Scientist: The target is a Pseudomonas protein annotated as containing a centromere protein J C-terminal domain, and the binder is an 88-residue miniprotein.

Target sequence: MGVAKNPDGSISLSDGSLVNPGQTAVTRPDGIIQHVDGRVEHPDGRIVWPDDTVEYPDGRIVWADGTEQLADGSIKYPDGLAYDAQGNLQEL

Starting design: MSKLERKIRRRLKRLLRLIREVIRRNVEKLKRFYRRVSSNPNLSRKQKRRAIARAIERMIIRIIAQIASAIRFFLILVEADIAEDLQQ

Predicted starting complex, target first:
Amino acid sequence: MGVAKNPDGSISLSDGSLVNPGQTAVTRPDGIIQHVDGRVEHPDGRIVWPDDTVEYPDGRIVWADGTEQLADGSIKYPDGLAYDAQGNLQEL
Amino acid sequence: MSKLERKIRRRLKRLLRLIREVIRRNVEKLKRFYRRVSSNPNLSRKQKRRAIARAIERMIIRIIAQIASAIRFFLILVEADIAEDLQQ
């Protein structure tokens, strides 16, 4: 149940996780990838940042306060204010 | 100096470089935000001060979170170094 350095330069950890040869990320057995800069990649394509920002595979971004930006750049705030991709205020 | 000590020293140097870069990038973002806010004619002096104070707080929280992640990764690598050393 030890830690083992593999011939290709990767490192096998005791929980089954694998550190890449460049030592910039660790991949867990469930497929989650934890990067040295703090971002976490999920198998479903989400990227979660250490400030709780979530990037979705369709290009949508959701911040911890609930602010949502769509792939086209339009933004919707948790208080109901919305802006289209050109930055124009949407009618409520 | 032992082989293990040399490896850990090299990893610590890499960690310190990463920490410096994390701080530099976040400070650059704050500088850009400061310029945008300070030049906004629609904001009062009080609103500018509040916006900048909140941005500083947000930056510090983000830096701490990124540094904590970098330290956790460093410890994973050191654990691997120790395990390798004990096999010899």

How does the binder sit?

Colleague: It has two helices joined by a loop, and lies across the target's strands and loops. On helix 2, Phe73 nestles among target Gln23, Thr24, Ala25, Val26 and Val36, while Ile76, Leu77 and Ala80 meet target Leu13, Gln23 and Ile11, respectively. Binder Ala65 and Gln66 rest against target Pro50, and Gln66 hydrogen-bonds to the backbone of target Asp37. From helix 1, Arg11 hydrogen-bonds to target Gln23 and Leu18 touches target Val36. All structures and binding effects here are a model's predictions, not measurements.

Scientist: What's the binding verdict on Phe73→Glu in the binder?

Colleague: Very unfavorable: much weaker predicted binding. The variant has no reliable placement on the target. The ring normally covers a largely nonpolar patch that includes target Ala25, Val26 and Val36. Glutamate probably fails there because it offers less surface, and its charge is costly to remove from water.

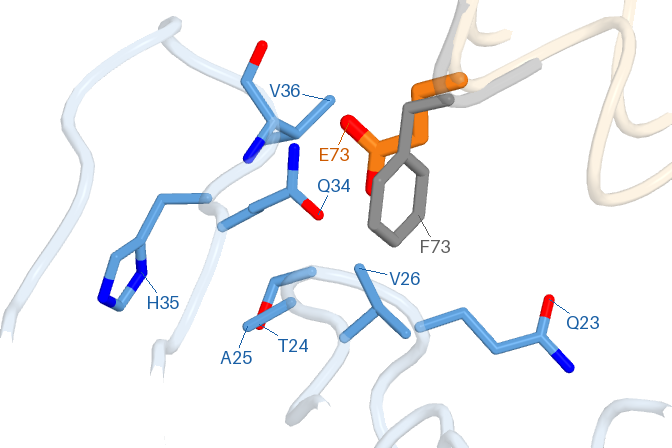
Phe73→Glu laid onto the earlier design's pose near target Gln23, Ala25, Val26 and Val36, with the old side chain gray, the new one orange and target residues blue. Each close-up shows one of several predicted models, with close polar atoms joined by dashes; some don't hold up in repeat predictions, and the text doesn't count them.

Scientist: Suppose Ala70→Ser were introduced. What would happen to binding?

Colleague: It would likely improve. Alanine on helix 2 only grazes target Val36, whereas serine hydrogen-bonds to that residue's backbone. The hydroxyl seems to gain a polar partner while adding little bulk. This variant becomes the parent sequence, on which the next substitution is made.

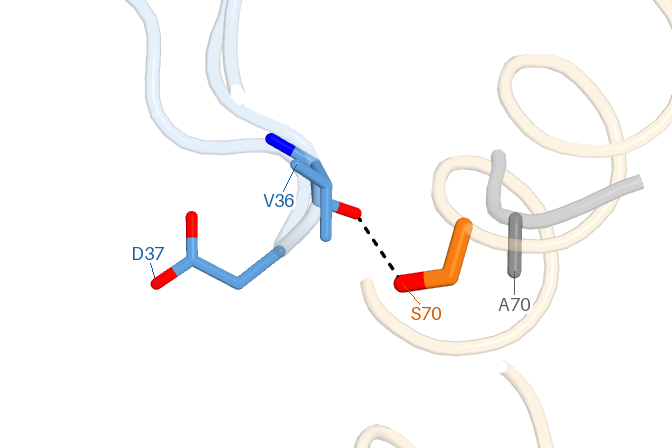
Ala70→Ser beside target Val36 and Asp37.

Scientist: Is Leu43→Phe + Arg62→Tyr + Phe73→Tyr expected to increase affinity?

Colleague: No; a large decrease is expected, and the model cannot settle on a bound arrangement. In the parent sequence, Leu43 in the loop touches target Tyr83, Arg62 forms a salt bridge with target Asp51, and Phe73 fills its patch. Extra bulk at 43, lost charge at 62 or a buried hydroxyl at 73 could each hurt, but their effects can't be separated.

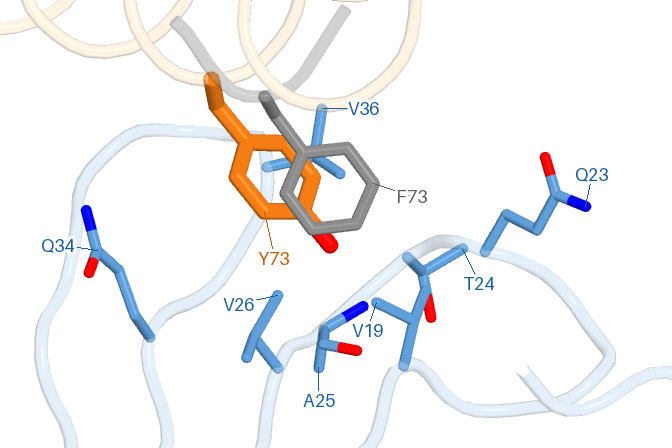
Phe73→Tyr among target Val19, Gln23, Ala25, Val26, Gln34 and Val36.

Scientist: Does the Arg58→His variant hold on to the target more tightly?

Colleague: Seemingly not; its predicted grip stays similar. Arginine on helix 2 just brushes target Trp63, Asp65 and Thr67. Histidine lies against Trp63 and Thr67 and hydrogen-bonds to Asp65, but the closer fit may only offset giving up a positive charge near an aspartate. The parent sequence is unchanged.

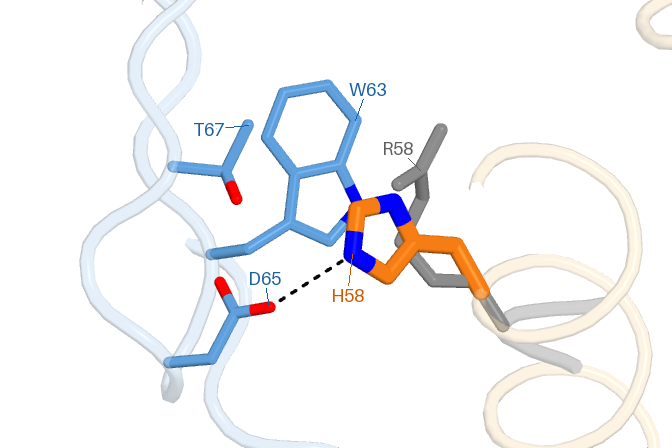
Arg58→His with target Trp63, Asp65 and Thr67.

Scientist: If the Lys29→Asn variant were made, would it lose grip?

Colleague: No, its predicted grip stays about the same. Neither side chain at this helix 1 position makes lasting contact with the target, so there seems little to gain or lose. Lys29 stays.

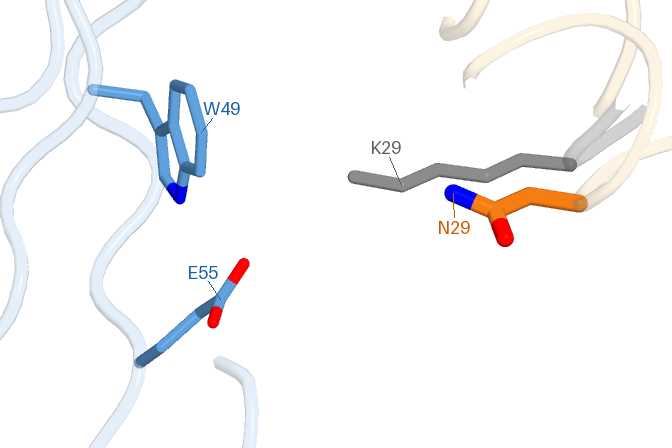
Lys29→Asn, with target Trp49 and Glu55.

Scientist: What's the verdict on Asp81→Arg?

Colleague: Strongly unfavorable: predicted binding is much weaker. Neither residue, late in helix 2, holds a steady target contact. Elsewhere, binder Arg62 leaves target Trp49 and binder Gln66 loses its bond to target Asp37. Target Lys5 lies near position 81, so reversing the charge may introduce repulsion, though the contacts don't establish that.

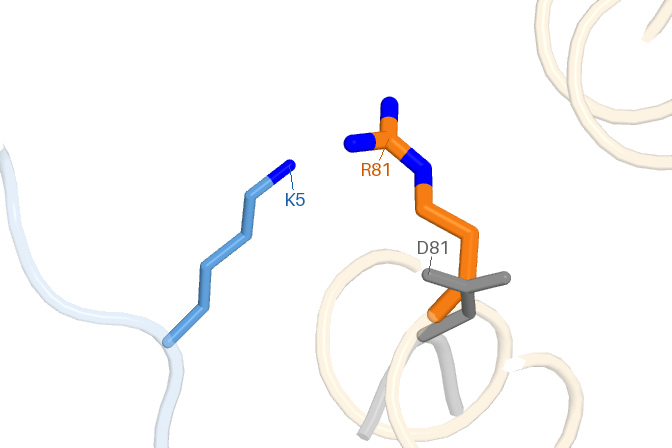
Asp81→Arg near target Lys5.

Scientist: Suppose we introduce Arg62→Lys. What happens?

Colleague: Binding would likely improve. Arginine, midway along helix 2, touches target Trp49, Asp51 and Thr53 and forms the salt bridge with Asp51. Lysine keeps the positive charge and the Trp49 and Asp51 contacts, though no steady bridge appears here. Binder Arg14 also gains a hydrogen bond to the backbone of target Gln23. The slimmer side chain may let the binder seat better, but the local contacts don't explain the gain. Lys62 joins the parent sequence.

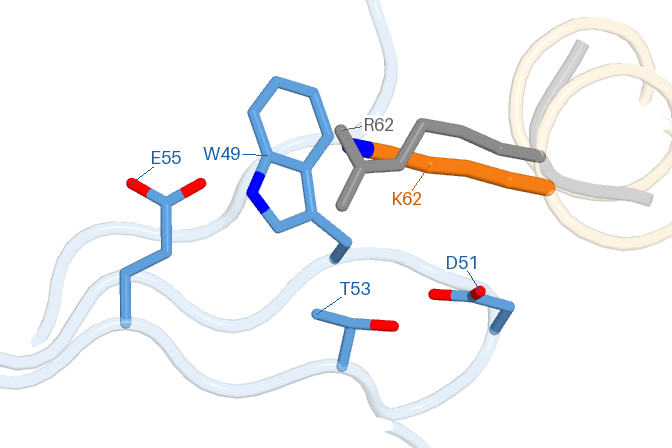
Arg62→Lys beside target Trp49, Asp51, Thr53 and Glu55.

Scientist: Is Arg14→Asn + Val22→Ile + Arg58→His expected to raise affinity?

Colleague: No; no real change is expected. On helix 1, Asn14 gives up arginine's hydrogen bonds to the backbone of target Gly22 and Gln23, while Ile22 reaches further against target Asp37. His58 again engages target Trp63, Asp65 and Thr67. Binder Glu79 picks up target Val3, but binder Lys62 leaves target Trp49 and the Gln66 bond goes. These shifts may cancel, or each may matter little. None is carried forward.

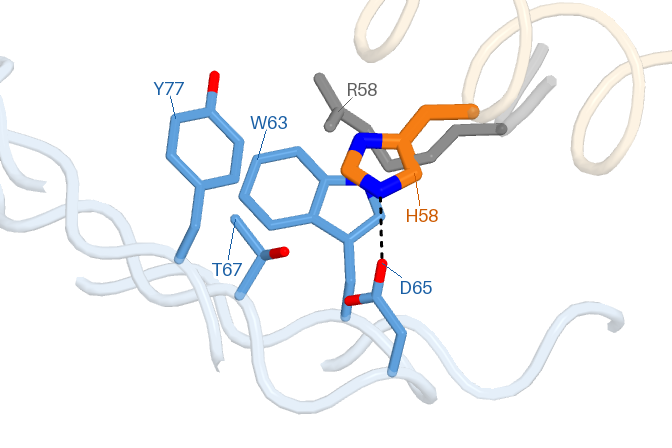
Arg58→His with target Trp63, Asp65, Thr67 and Tyr77.

Scientist: Does Asn40→Phe + Arg54→Gln + Arg58→Leu hold on more tightly?

Colleague: Seemingly not; its grip is predicted to loosen. In the loop, Phe40 merely touches target Gly87, whose backbone asparagine hydrogen-bonds to. Gln54 trades a salt bridge with target Asp79 for a hydrogen bond to target Asp65. Leu58 sits against that same Asp65 instead of target Trp63, and the Gln66 bond is lost. Removing two positive charges near aspartates is a plausible cost, but no single substitution can be blamed.

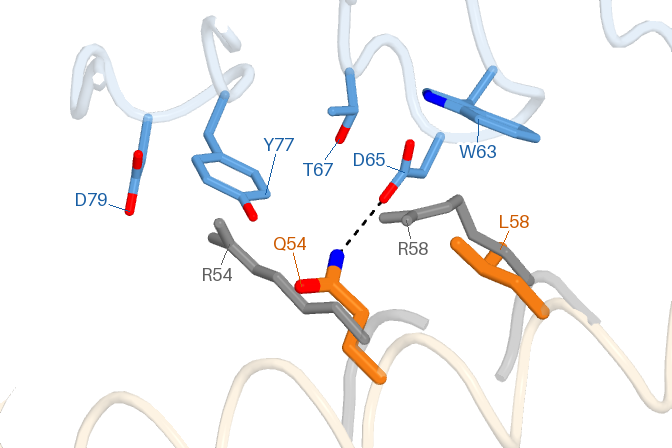
Arg58→Leu and Arg54→Gln near target Trp63, Asp65, Tyr77 and Asp79.

Scientist: Would an Ala51→Phe variant lose grip?

Colleague: No, the model has it holding about as well. Alanine, early in helix 2, scarcely reaches target Tyr77, while phenylalanine lies against target Tyr77 and Leu81. Binder Arg14 loses its bond to target Gln23. The added nonpolar contact brings no evident net benefit, and the parent sequence stands.

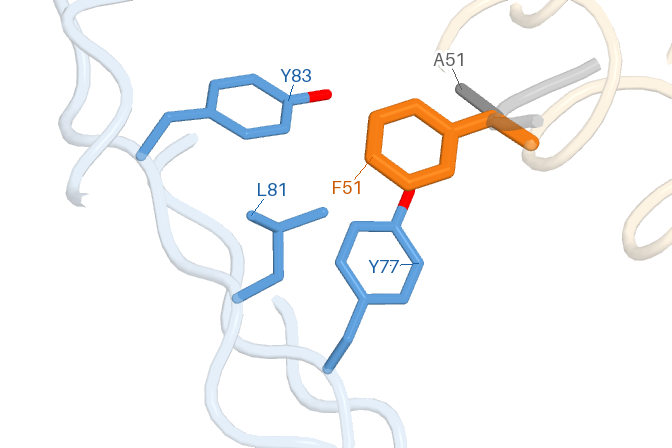
Ala51→Phe beside target Tyr77, Leu81 and Tyr83.

Scientist: What's the binding verdict on Arg54→Ile?

Colleague: Very unfavorable, with far weaker binding predicted. Arginine on helix 2 pairs with target Asp79, and the short, uncharged isoleucine finds no lasting partner. The Gln66 bond also goes, and binder Lys7 comes close to the like-charged target Lys5. The salt bridge appears important, which fits the weaker variant containing Gln54.

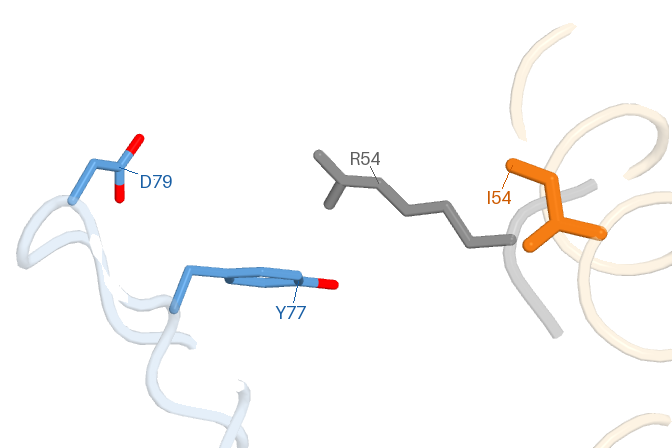
Arg54→Ile near target Tyr77 and Asp79.

Scientist: Suppose Glu79→Lys were introduced. How would binding respond?

Colleague: It would probably weaken. Glutamate, late in helix 2, only skims target Met1, and lysine makes no steady contact. The backbone bonds from binder Arg14 to target Gln23 and from binder Gln66 to target Asp37 both disappear. As with Asp81→Arg, this end of the helix may dislike added positive charge, though the local contacts say little.

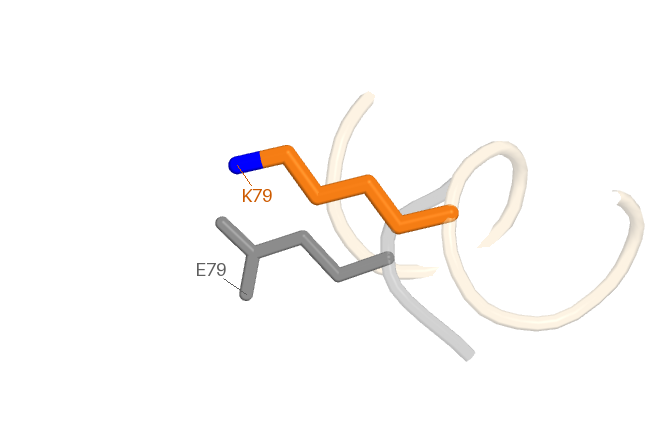
Glu79→Lys, with no target residue close enough to be drawn.

Scientist: Is Arg14→Asn alone expected to increase affinity?

Colleague: No; little change is expected. The shorter side chain drops the hydrogen bonds to the backbone of target Gly22 and Gln23, while binder Glu79 gains contact with target Val3. Those bonds seem dispensable, perhaps because water readily replaces them. The parent sequence keeps Arg14.

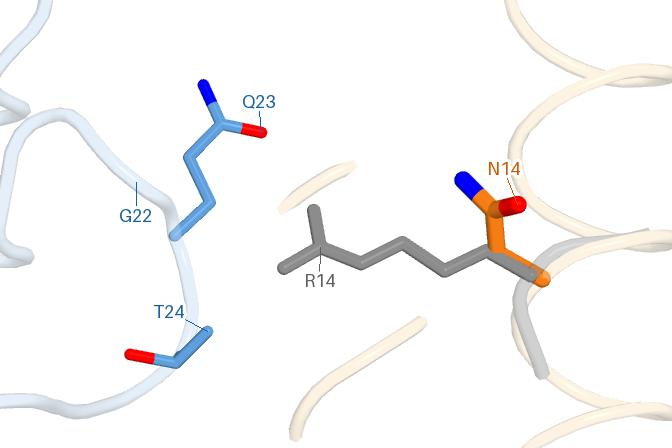
Arg14→Asn near target Gly22, Gln23 and Thr24.

Scientist: Does Asn40→Leu + Lys62→Ile + Leu77→Val hold the target more tightly?

Colleague: Seemingly not; its modelled grip loosens greatly. Leu40 touches target Gln86 instead of bonding to target Gly87. Ile62 keeps target Asp51 but loses target Trp49, and Val77 still meets target Gln23. Binder Asn42 and Glu79 gain contacts, while binder Ala65 and Ile76 lose target Asp51 and Leu13, respectively. Helix 2 may sit less well, but this variant alone can't identify the cause.

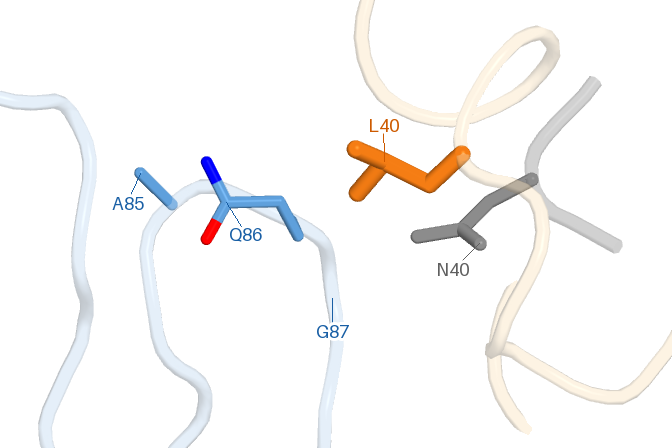
Asn40→Leu beside target Ala85, Gln86 and Gly87.

Scientist: If Lys62→Ile were made by itself, would the binder lose grip?

Colleague: Yes, its predicted grip would loosen sharply, so this substitution could account for the preceding result. Isoleucine leaves target Trp49 and puts an uncharged, branched group against target Asp51. The Gln66 bond goes too. The Trp49 contact and that bond have both vanished before without harm, so the missing positive charge or the branched shape is the likelier cause.

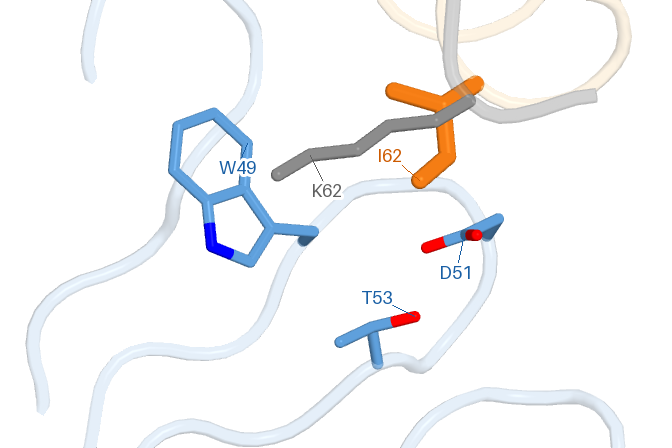
Lys62→Ile beside target Trp49, Asp51 and Thr53.

Scientist: What's the verdict on Ala51→Phe + Arg58→His + Ser69→Ala?

Colleague: Favorable: stronger predicted binding. Phe51 now meets target Tyr77, Tyr83 and Leu89, and His58 adds target Thr67 and a hydrogen bond to target Asp65. Ala69, on helix 2, rests against target Pro50, which serine only grazes; a methyl group plausibly suits that nonpolar ring. Binder Phe33 reaches target Ile75, and binder Arg36 and Val37 reach target Tyr83, although the Lys62 contact with target Trp49 and the Gln66 bond are lost.

Phe51 and His58 each make little difference alone, but Ala69 has no separate test, so the gain belongs to the combination. All three enter the parent sequence.

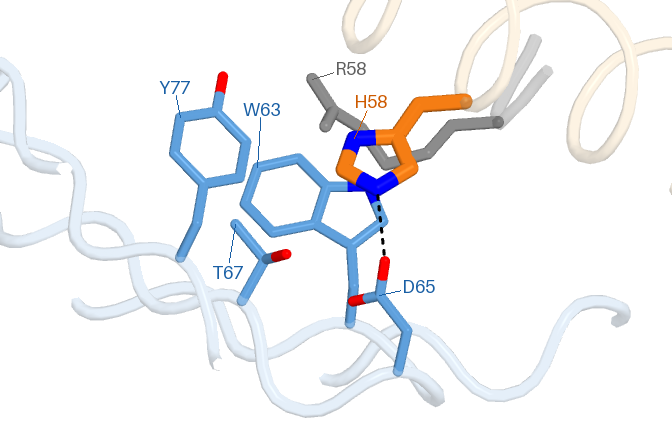
Arg58→His among target Trp63, Asp65, Thr67 and Tyr77.

Scientist: Suppose Phe51→Pro were introduced next. What would happen?

Colleague: Binding would likely improve. Proline keeps target Tyr77 and Tyr83 but lets go of target Leu89. Binder Phe33, Arg36 and Val37 lose their new contacts. Instead, Asn40 and Asn42 in the binder's loop engage target Asn88, and the backbone of binder Gln47 hydrogen-bonds to target Tyr83. Proline often strains helices, but its compact ring stacks well on aromatics, and here it may let the loop settle closer. It is carried forward.

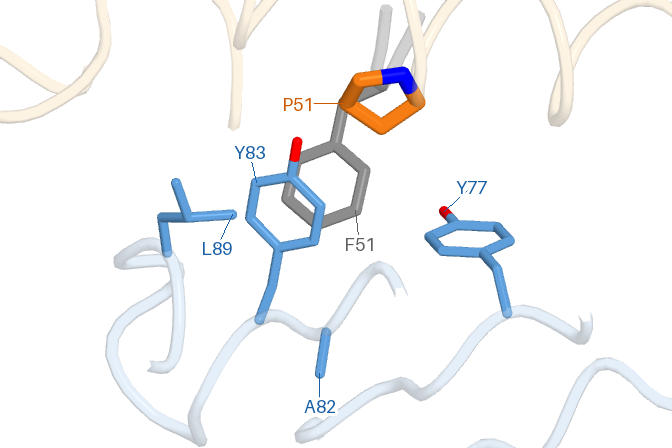
Phe51→Pro near target Tyr77, Ala82, Tyr83 and Leu89.

Scientist: Is Ala53→Ser expected to increase affinity?

Colleague: No; essentially no change is expected. Neither residue at this helix 2 position stays in touch with the target, so the hydroxyl apparently has nothing there to bond with. Ala53 remains.

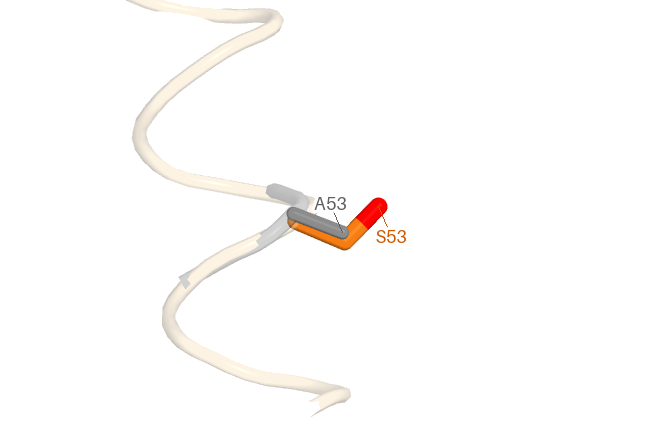
Ala53→Ser, with no target residue near enough to be drawn.

Scientist: Does the Ala68→Val variant hold on more tightly?

Colleague: Seemingly not; the predicted grip is similar. Although binder Ala69 next door touches the target, neither alanine nor valine at 68 does so steadily. The extra bulk seems tolerated but unused, and it isn't kept.

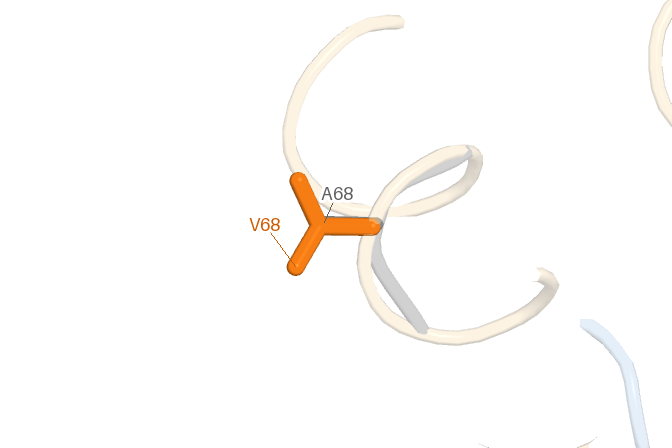
Ala68→Val, with no target residue within drawing range.

Scientist: Which design is best overall?

Colleague: The one carrying Ala51→Pro + Arg58→His + Arg62→Lys + Ser69→Ala + Ala70→Ser. It is predicted to bind far better than the starting design, with a confidently modelled interface.

Final design: MSKLERKIRRRLKRLLRLIREVIRRNVEKLKRFYRRVSSNPNLSRKQKRRPIARAIEHMIIKIIAQIAASIRFFLILVEADIAEDLQQ

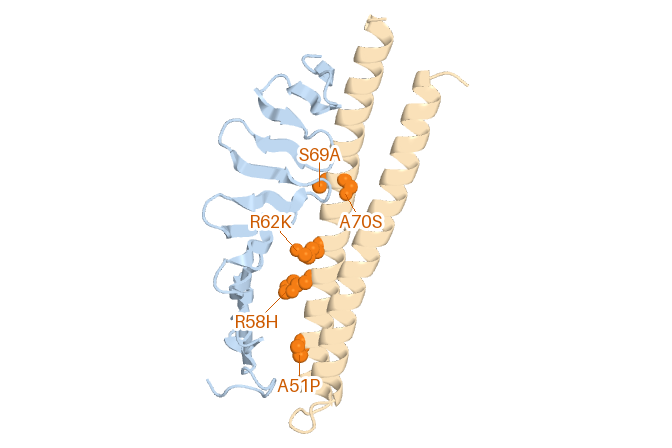
The whole final complex, with the target pale blue, the binder pale orange and the side chains that differ from the start as orange spheres.

Scientist: So what does this target want from a binder?

Colleague: The predictions favor a long helix that matches nonpolar and charged patches in turn. Binder Phe73 covers the patch around target Val26 and Val36, supported by Ile76, Leu77 and Ala80. Small residues suit the close approaches: binder Ser70 bonding to the backbone of target Val36, Pro51 against target Tyr77 and Tyr83, and possibly Ala69 against target Pro50.

They also favor positive side chains facing the target's aspartates, with binder Arg54 at Asp79 and Lys62 at Asp51, both salt bridges in the final model. Binder His58 fits beside target Trp63 and Asp65, though it gives no predicted gain alone. The helix's far end seems best kept acidic, where binder Asp81 and Glu84 pair with target Lys5.

The substitutions to avoid are glutamate at binder position 73, isoleucine at 54 or 62, and positive charge at 79 or 81. Those tried at 14, 29, 53 and 68 barely move predicted binding, and extra contacts alone do not reliably strengthen it.